Scientist: The target is a plasmid stabilization system protein, with this sequence: MPPYRISNAARADIVDILRLSQTQFGDQARQRYQALILAALQAIADTPYRIGSHDRDELAPGLRSYHLIYSRQQAKQTHGTVKSPRHIVFYRVANDDVIEVVRLLHDAMEVQLHLPND

The starting minibinder is: SDYFNPEDFKDMTVEDFYKAMEEAKALKDEALATKDPKERLKIRNKAYYKLEGMEYYIDNIAGETLSDEELKELDDILDKFLDDEEYLSLLN

Co-folded model of the target and the binder:
């Protein structure tokens, strides 16, 4: 089963997040943040309605949000975890088996300004 | 600003860490008591910024003076706050 599909916008979001982490905090921080993102996407794919996932129909039909902080412990690495992740995964459960990752946005943003028009 | 600025925390001490933790706890309680979504978000973001500073301190500064065991203690304190269900409820 394909676990998830990442939109072009979400892929660009991930690149930007990891580049900023590398630039501001170095390669180990980027590696920890990358592991956290991967753990979160896997968690959503395994259990789309898990603890930390919230219905966001007020933002767009069928939209769900999952803050990366909920995957901190699952992403734990020998050299630590990301303590204060600032990003939220926005996604839809499109077909029974497909998770569509729409965006990864900073939690301080006005989300409606950054979602695709549907 | 919307993004973390390390210059705000470059002179942070272990005493400042504990003070920031108490301030973050107070901001958590204030945000939980605030019903207006815009005001709650502002208060939550203030708590978040302090937590980012505490993480920066642990990662970049504290090791100059603290042992690995002392760093672990600070790390555990921060983890306990970040895993608190009341705090997590603010992150929706």
């Amino acid at each position: 089963m394909p676990p998830y599909r990442i939109s072009n916008a979400a892929r660009a979001d991930i690149v930007d997040i990891l580049r900023l982490s590398q630039t501001q905090f170095g390669d180990q921080a980027r590696q920890r943040y990358q592991a956290l993102i991967l753990a979160a996407l896997q968690a959503i794919a395994d259990t789309p309605y898990r603890i930390g996932s919230h219905d966001r129909d007020e933002l767009a039909p069928g939209l769900r949000s999952y803050h990366l902080i909920y995957s901190r412990q699952q992403a734990k690495q020998t050299h630590g975890t990301v303590k204060s992740p600032r990003h939220i995964v926005f996604y839809r459960v499109a077909n029974d088996d497909v998770i569509e990752v729409v965006r990864l946005l900073h939690d301080a943003m006005e989300v409606q300004l950054h979602l695709p028009n549907d | 600003s919307d993004y973390f600025n390390p210059e705000d925390f470059k002179d942070m001490t272990v005493e400042d860490f504990y003070k920031a933790m108490e301030e973050a706890k107070a901001l958590k309680d204030e945000a939980l008591a605030t019903k207006d979504p815009k005001e709650r978000l502002k208060i939550r973001n203030k708590a978040y910024y302090k937590l980012e500073g505490m993480e920066y301190y642990i990662d970049n500064i504290a090791g100059e003076t603290l042992s690995d065991e002392e760093l672990k203690e600070l790390d555990d304190i921060l983890d306990k706050f970040l895993d608190d269900e009341e705090y997590l409820s603010l992150l929706n």

All structures and binding effects here are computed estimates, untested by experiment.

The first step is E52M, in the binder's second helix. What happens?

Colleague: Predicted affinity stays about level, so the starting design stands. E52 lies against target R86 and forms a salt bridge with it, while methionine only grazes target S84. Binder E55 also loses a hydrogen bond to S84. The salt bridge seems dispensable in this setting.

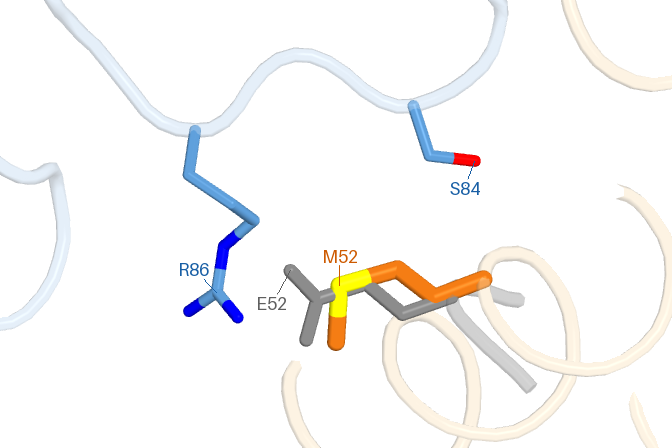
E52M beside target S84 and R86, with the old side chain gray, the new one orange and target residues blue. Only one of the repeated predictions is pictured each time, with dashes for its possible hydrogen bonds; some don't hold up in repeat predictions, and the text doesn't count them.

Scientist: What about D83Y, in the third helix?

Colleague: That is expected to be a weaker binder. D83 makes a salt bridge with target R72 and a hydrogen bond to target Q73. Tyrosine removes the charge, a plausible cost, but the variant cannot be placed reliably, so its contacts are unknown.

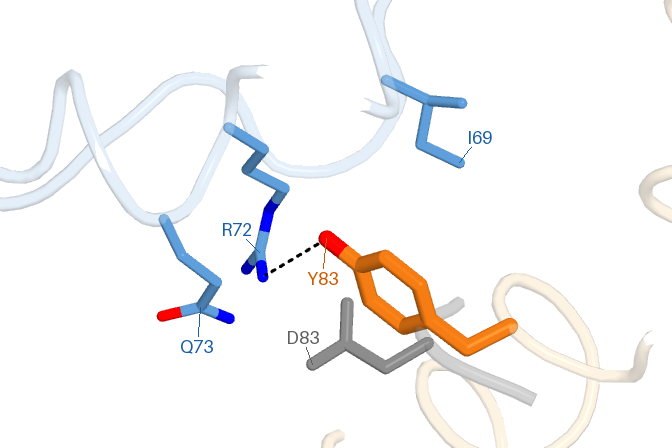
D83Y with target I69, R72 and Q73.

Scientist: And F4M in the N-terminal loop, together with L51V in the second helix?

Colleague: There is little change in predicted affinity. Methionine rests on target F25, as phenylalanine does. L51's backbone hydrogen bond to target S84 gives way to valine packing against target K83 and S84. Neither edit is kept.

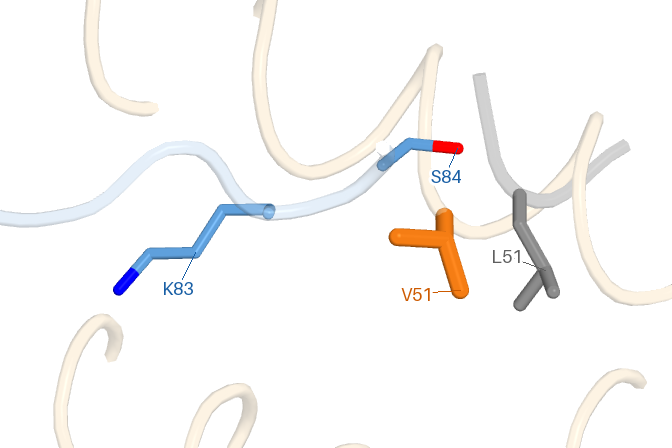
L51V near target K83 and S84.

Scientist: How do F4P and P6A fare, both in that loop?

Colleague: Predicted affinity rises, making this the best design so far. P4 still meets target F25, and position 6 has no steady contact before or after. Elsewhere, binder L41 reaches target A108 and binder N45 hydrogen-bonds to target R86, while binder E55 and D83 lose hydrogen bonds to target S84 and Q73, respectively. Moving the rigid proline may reshape the loop and shift the fit, but neither edit can take the credit alone.

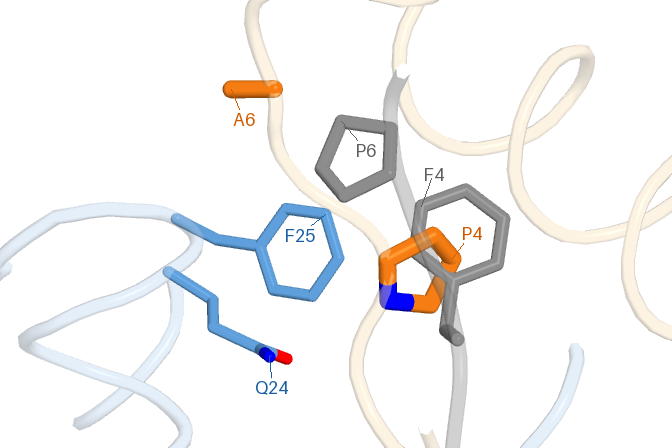
F4P and P6A with target Q24 and F25.

Scientist: Building on that, what does A33S do in the first helix?

Colleague: Modeled binding is essentially unchanged, and the edit is dropped. Neither side chain has a steady partner on the target, so the added hydroxyl probably has little to offer.

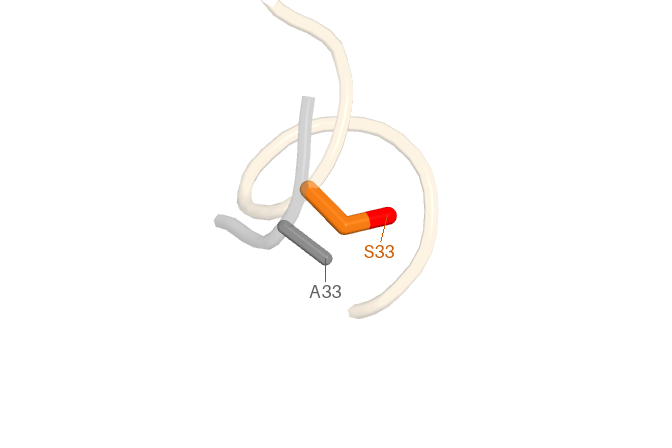
A33S, with no target residue close enough to draw.

Scientist: Next come Y56H in the second helix and L88I in the fourth.

Colleague: Predicted affinity falls. Position 56 has no steady contact in either design. L88 nestles against target I69 and Y70, whereas isoleucine keeps only Y70, and binder D83 regains its bond to target Q73. Branching nearer the backbone may suit that hydrophobic patch less well, though the histidine could also be responsible.

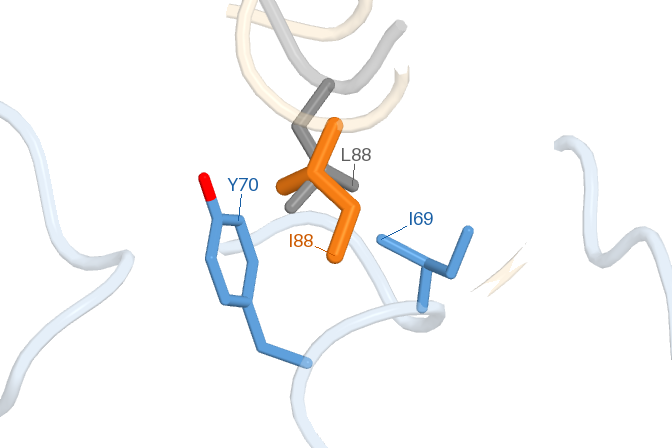
L88I beside target I69 and Y70.

Scientist: What comes of L41R, in the second helix?

Colleague: A weaker binder is expected. L41 sits against target A108, and a long, charged arginine may be a poor match for that small nonpolar side chain. The variant's placement is too uncertain to confirm this.

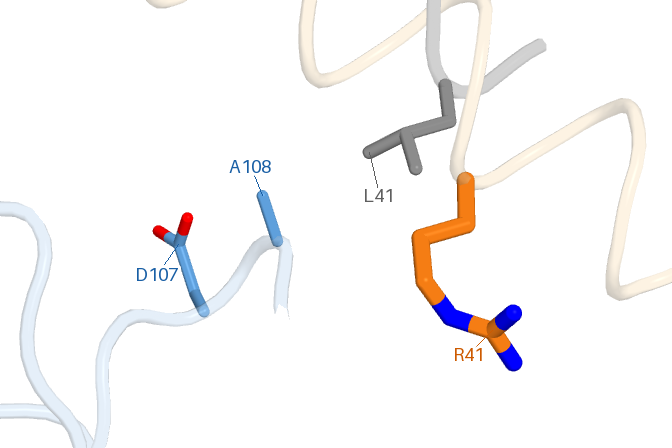
L41R with target D107 and A108.

Scientist: And Y48A, further along that helix?

Colleague: Predicted affinity rises sharply, and this becomes the best design so far. Y48 presses against target S84, R86 and D107, and hydrogen-bonds to D107 and the backbone of target P85. Alanine keeps only the R86 contact, and binder L41 loosens from target A108. However, binder E52 now packs against R86, and binder A6 gains contact with target F25 and a backbone hydrogen bond to target Q24. I infer that the bulky ring, despite its contacts, keeps other parts of the binder from settling in.

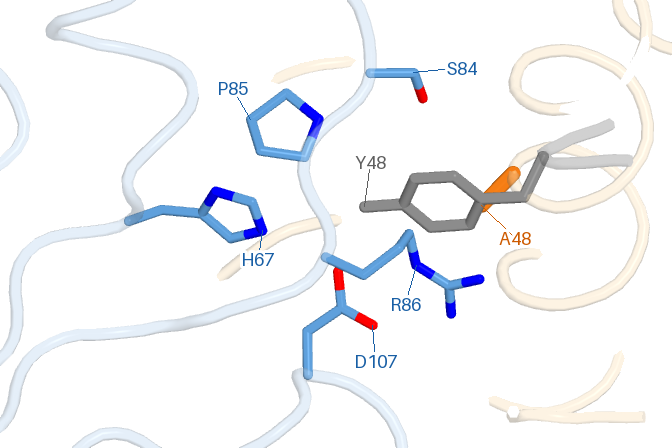
Y48A among target H67, S84, P85, R86 and D107.

Scientist: With A48 carried forward, what about F9I in the N-terminal loop?

Colleague: That lowers predicted affinity. Neither residue contacts the target steadily here, yet binder P4 and A6 both leave target F25, and A6 loses its bond to target Q24. The phenylalanine may help hold the loop in position.

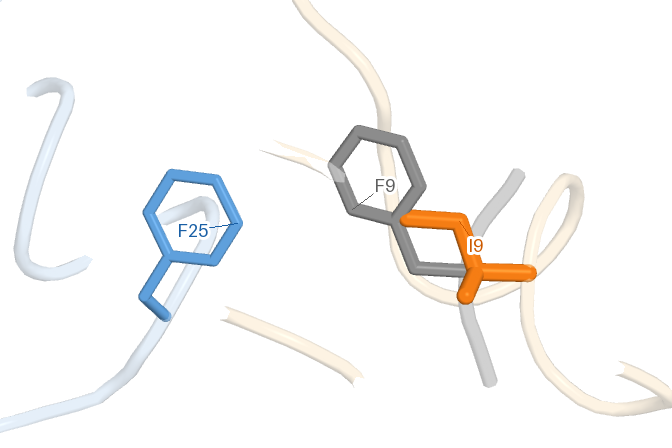
F9I and target F25.

Scientist: The next step pairs N5H in that loop with D79Y in the third helix.

Colleague: The result is expected to be a far weaker binder. D79 forms salt bridges with target R72 and K83, plus a backbone hydrogen bond to R72, while tyrosine merely leans on them. Position 5 only skims the target either way. Binder D59 gains a bridge to K83, and binder A6 loses its bond to target Q24. Removing an acid from that basic patch is the likelier cause, though the edits are not separated.

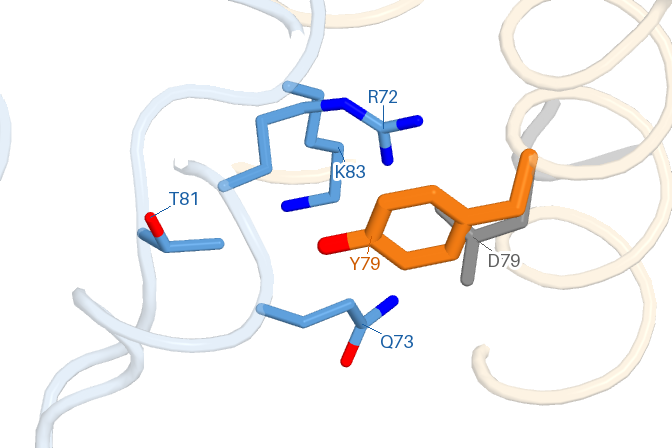
D79Y with target R72, Q73, T81 and K83.

Scientist: What about D2Q near the N-terminus, with R44E in the second helix?

Colleague: Predicted affinity falls steeply. Beforehand, D2's backbone hydrogen-bonds to target H106. R44 sits near the like-charged target R86, but holds target D107 through packing, a salt bridge and a hydrogen bond to its backbone. Glutamate might repel D107, but with paired edits and no dependable model of the complex, that is conjecture.

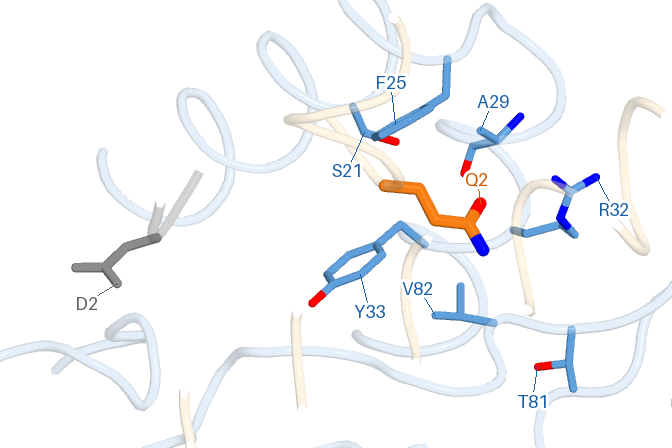
D2Q, with the variant laid onto the earlier design's pose and target residues including S21, F25, R32 and Y33.

Scientist: How does E55I do, in the second helix?

Colleague: It brings a large fall in predicted affinity. E55 hydrogen-bonds to the backbone of target K83 and S84. Isoleucine touches both but has no polar group, which probably leaves that backbone unsatisfied. Binder A6 also disengages from target Q24 and F25, and binder A48 from target R86.

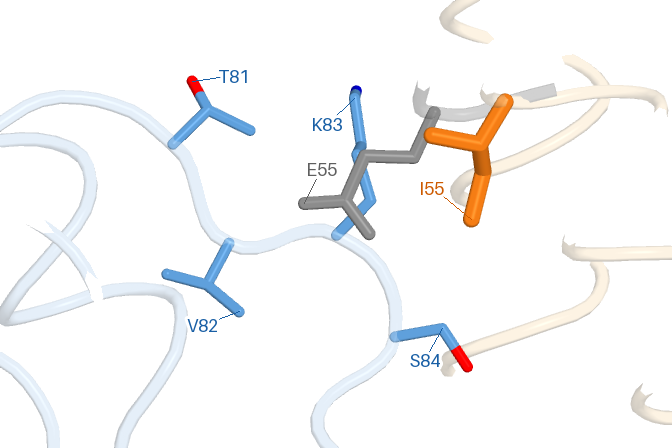
E55I alongside target T81, V82, K83 and S84.

Scientist: Back at binder position 41, what does L41F do?

Colleague: Predicted affinity holds about steady, so leucine stays. By now L41 only brushes target D107 and A108, and the larger ring packs against both. That gain may be offset as binder Y3 leaves target L20 and binder R44 loses its bridge to D107, although R44 also escapes the like charge of target R86.

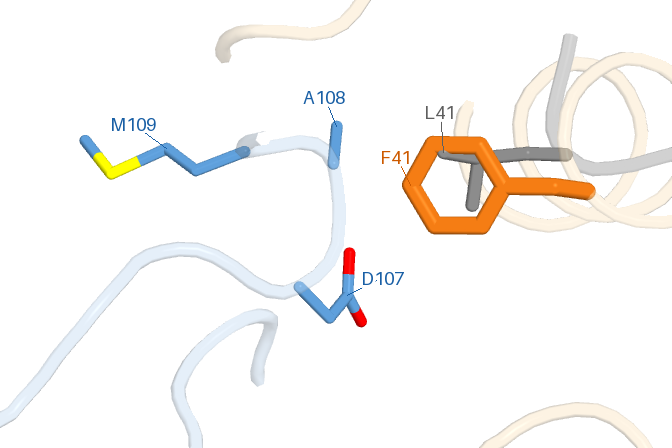
L41F near target D107, A108 and M109.

Scientist: And L82V, in the third helix?

Colleague: This is expected to be a stronger binder, and is now the best design so far. Valine retains leucine's contacts with target I69, R72 and K83 but gives up target S84. New hydrogen bonds join binder A48's backbone to S84 and binder D83 to target Q73, and binder N45 replaces R44 in bonding to the backbone of target D107. Binder Y3 and A6 slip off target L20 and F25, respectively. The shorter side chain may let the helices seat better.

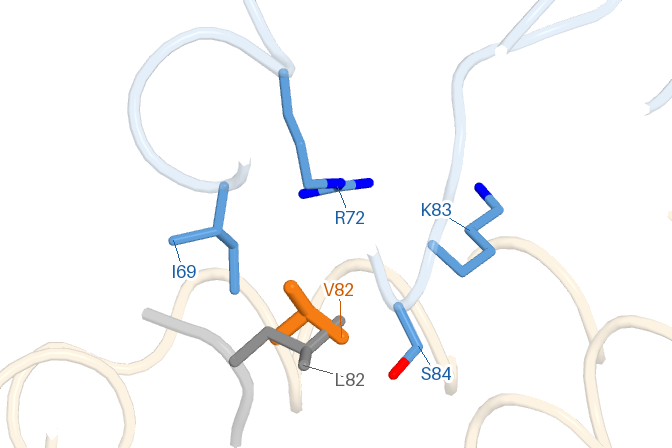
L82V with target I69, R72, K83 and S84.

Scientist: From there, what about N92Q at the binder's C-terminus?

Colleague: Expected binding is much the same, and the edit is not kept. Asparagine just reaches target H54 and Y70, while the longer glutamine rests on H54 and binder Y3 returns to target L20. Contact at a chain end may be too mobile to add much.

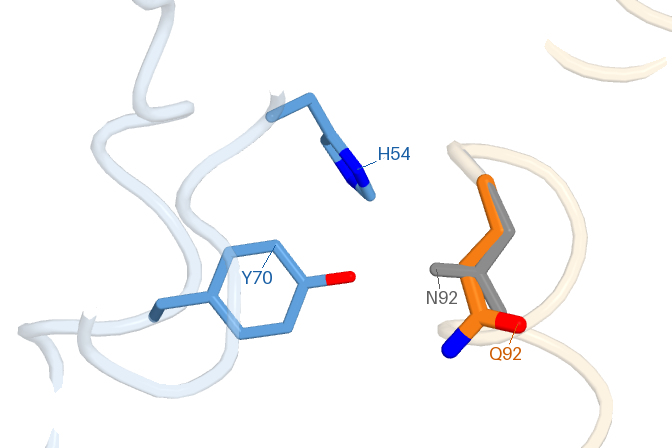
N92Q beside target H54 and Y70.

Scientist: And D2L, at the other end?

Colleague: Predicted affinity hardly moves, so D2 remains. Leucine preserves the backbone hydrogen bond to target H106 and the contact with target A108, and adds target M109. Binder Y3 again meets target L20. The charge at position 2 appears unnecessary.

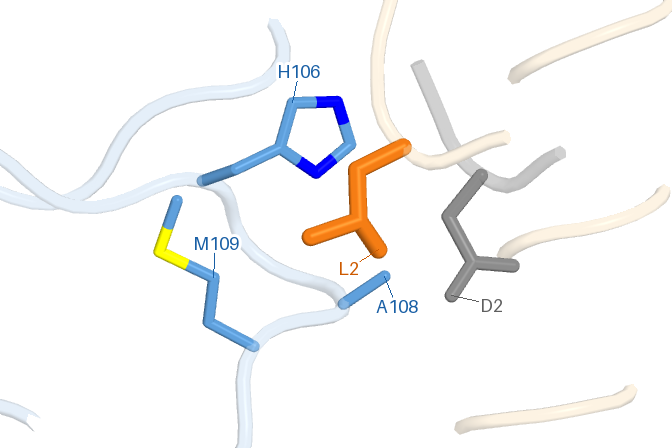
D2L with target H106, A108 and M109.

Scientist: What happens with N5L in the N-terminal loop and L91F in the fourth helix?

Colleague: The pair is neutral for predicted affinity and is not adopted. Position 5 goes from grazing target Q24 to lying against Q24 and F25, and F91 adds target I69 and Y70 to leucine's contact with H67. Binder L41 and R44 engage target E110, and binder K42 meets target V111. Meanwhile binder D2 releases target H106 and A108, and binder P4 leaves target L20, so gains and losses may cancel.

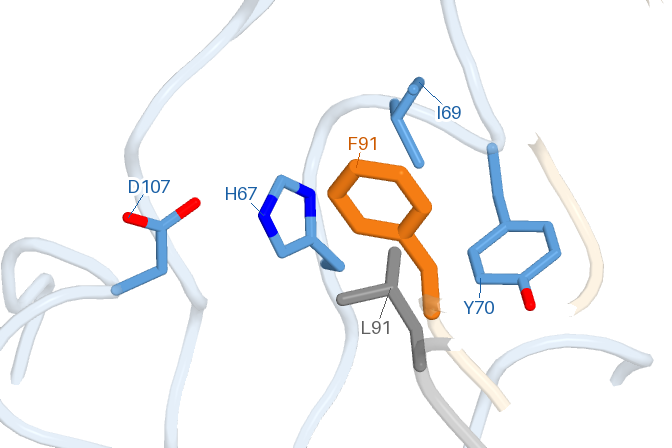
L91F among target H67, I69, Y70 and D107.

Scientist: Which design is best overall?

Colleague: The one carrying F4P, P6A, Y48A and L82V, which has a confidently modeled interface and is predicted to bind far more strongly than the start: SDYPNAEDFKDMTVEDFYKAMEEAKALKDEALATKDPKERLKIRNKAAYKLEGMEYYIDNIAGETLSDEELKELDDILDKFVDDEEYLSLLN

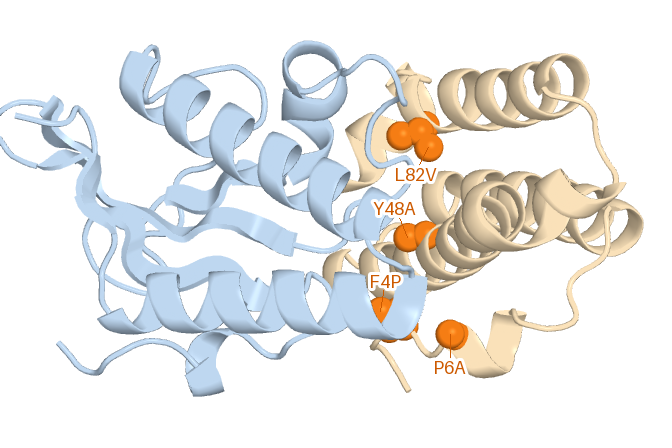
The whole final complex, with the target pale blue, the binder pale orange and side chains that differ from the start as orange spheres.

Scientist: So what does this target want from a binder?

Colleague: The predictions favor acids facing target R72 and K83, as at binder D79 and D83, and a hydrogen-bond acceptor like binder E55 for the backbone of target K83 and S84. They support keeping binder R44 near target D107, though the evidence for both R44 and D79 comes from paired edits. Nonpolar contacts complete the interface, with binder P4 and F9 on target F25, and binder V82 and L88 on target I69.

Smaller side chains are favored at binder positions 48 and 82, with alanine at 48 giving the largest predicted gain. The models argue against swapping the key acids for aromatic or aliphatic residues, putting arginine at binder position 41, or replacing F9 with isoleucine. Extra packing at binder positions 2, 5, 41, 91 and 92 brings no clear predicted benefit, so overall fit seems to matter more than added contact.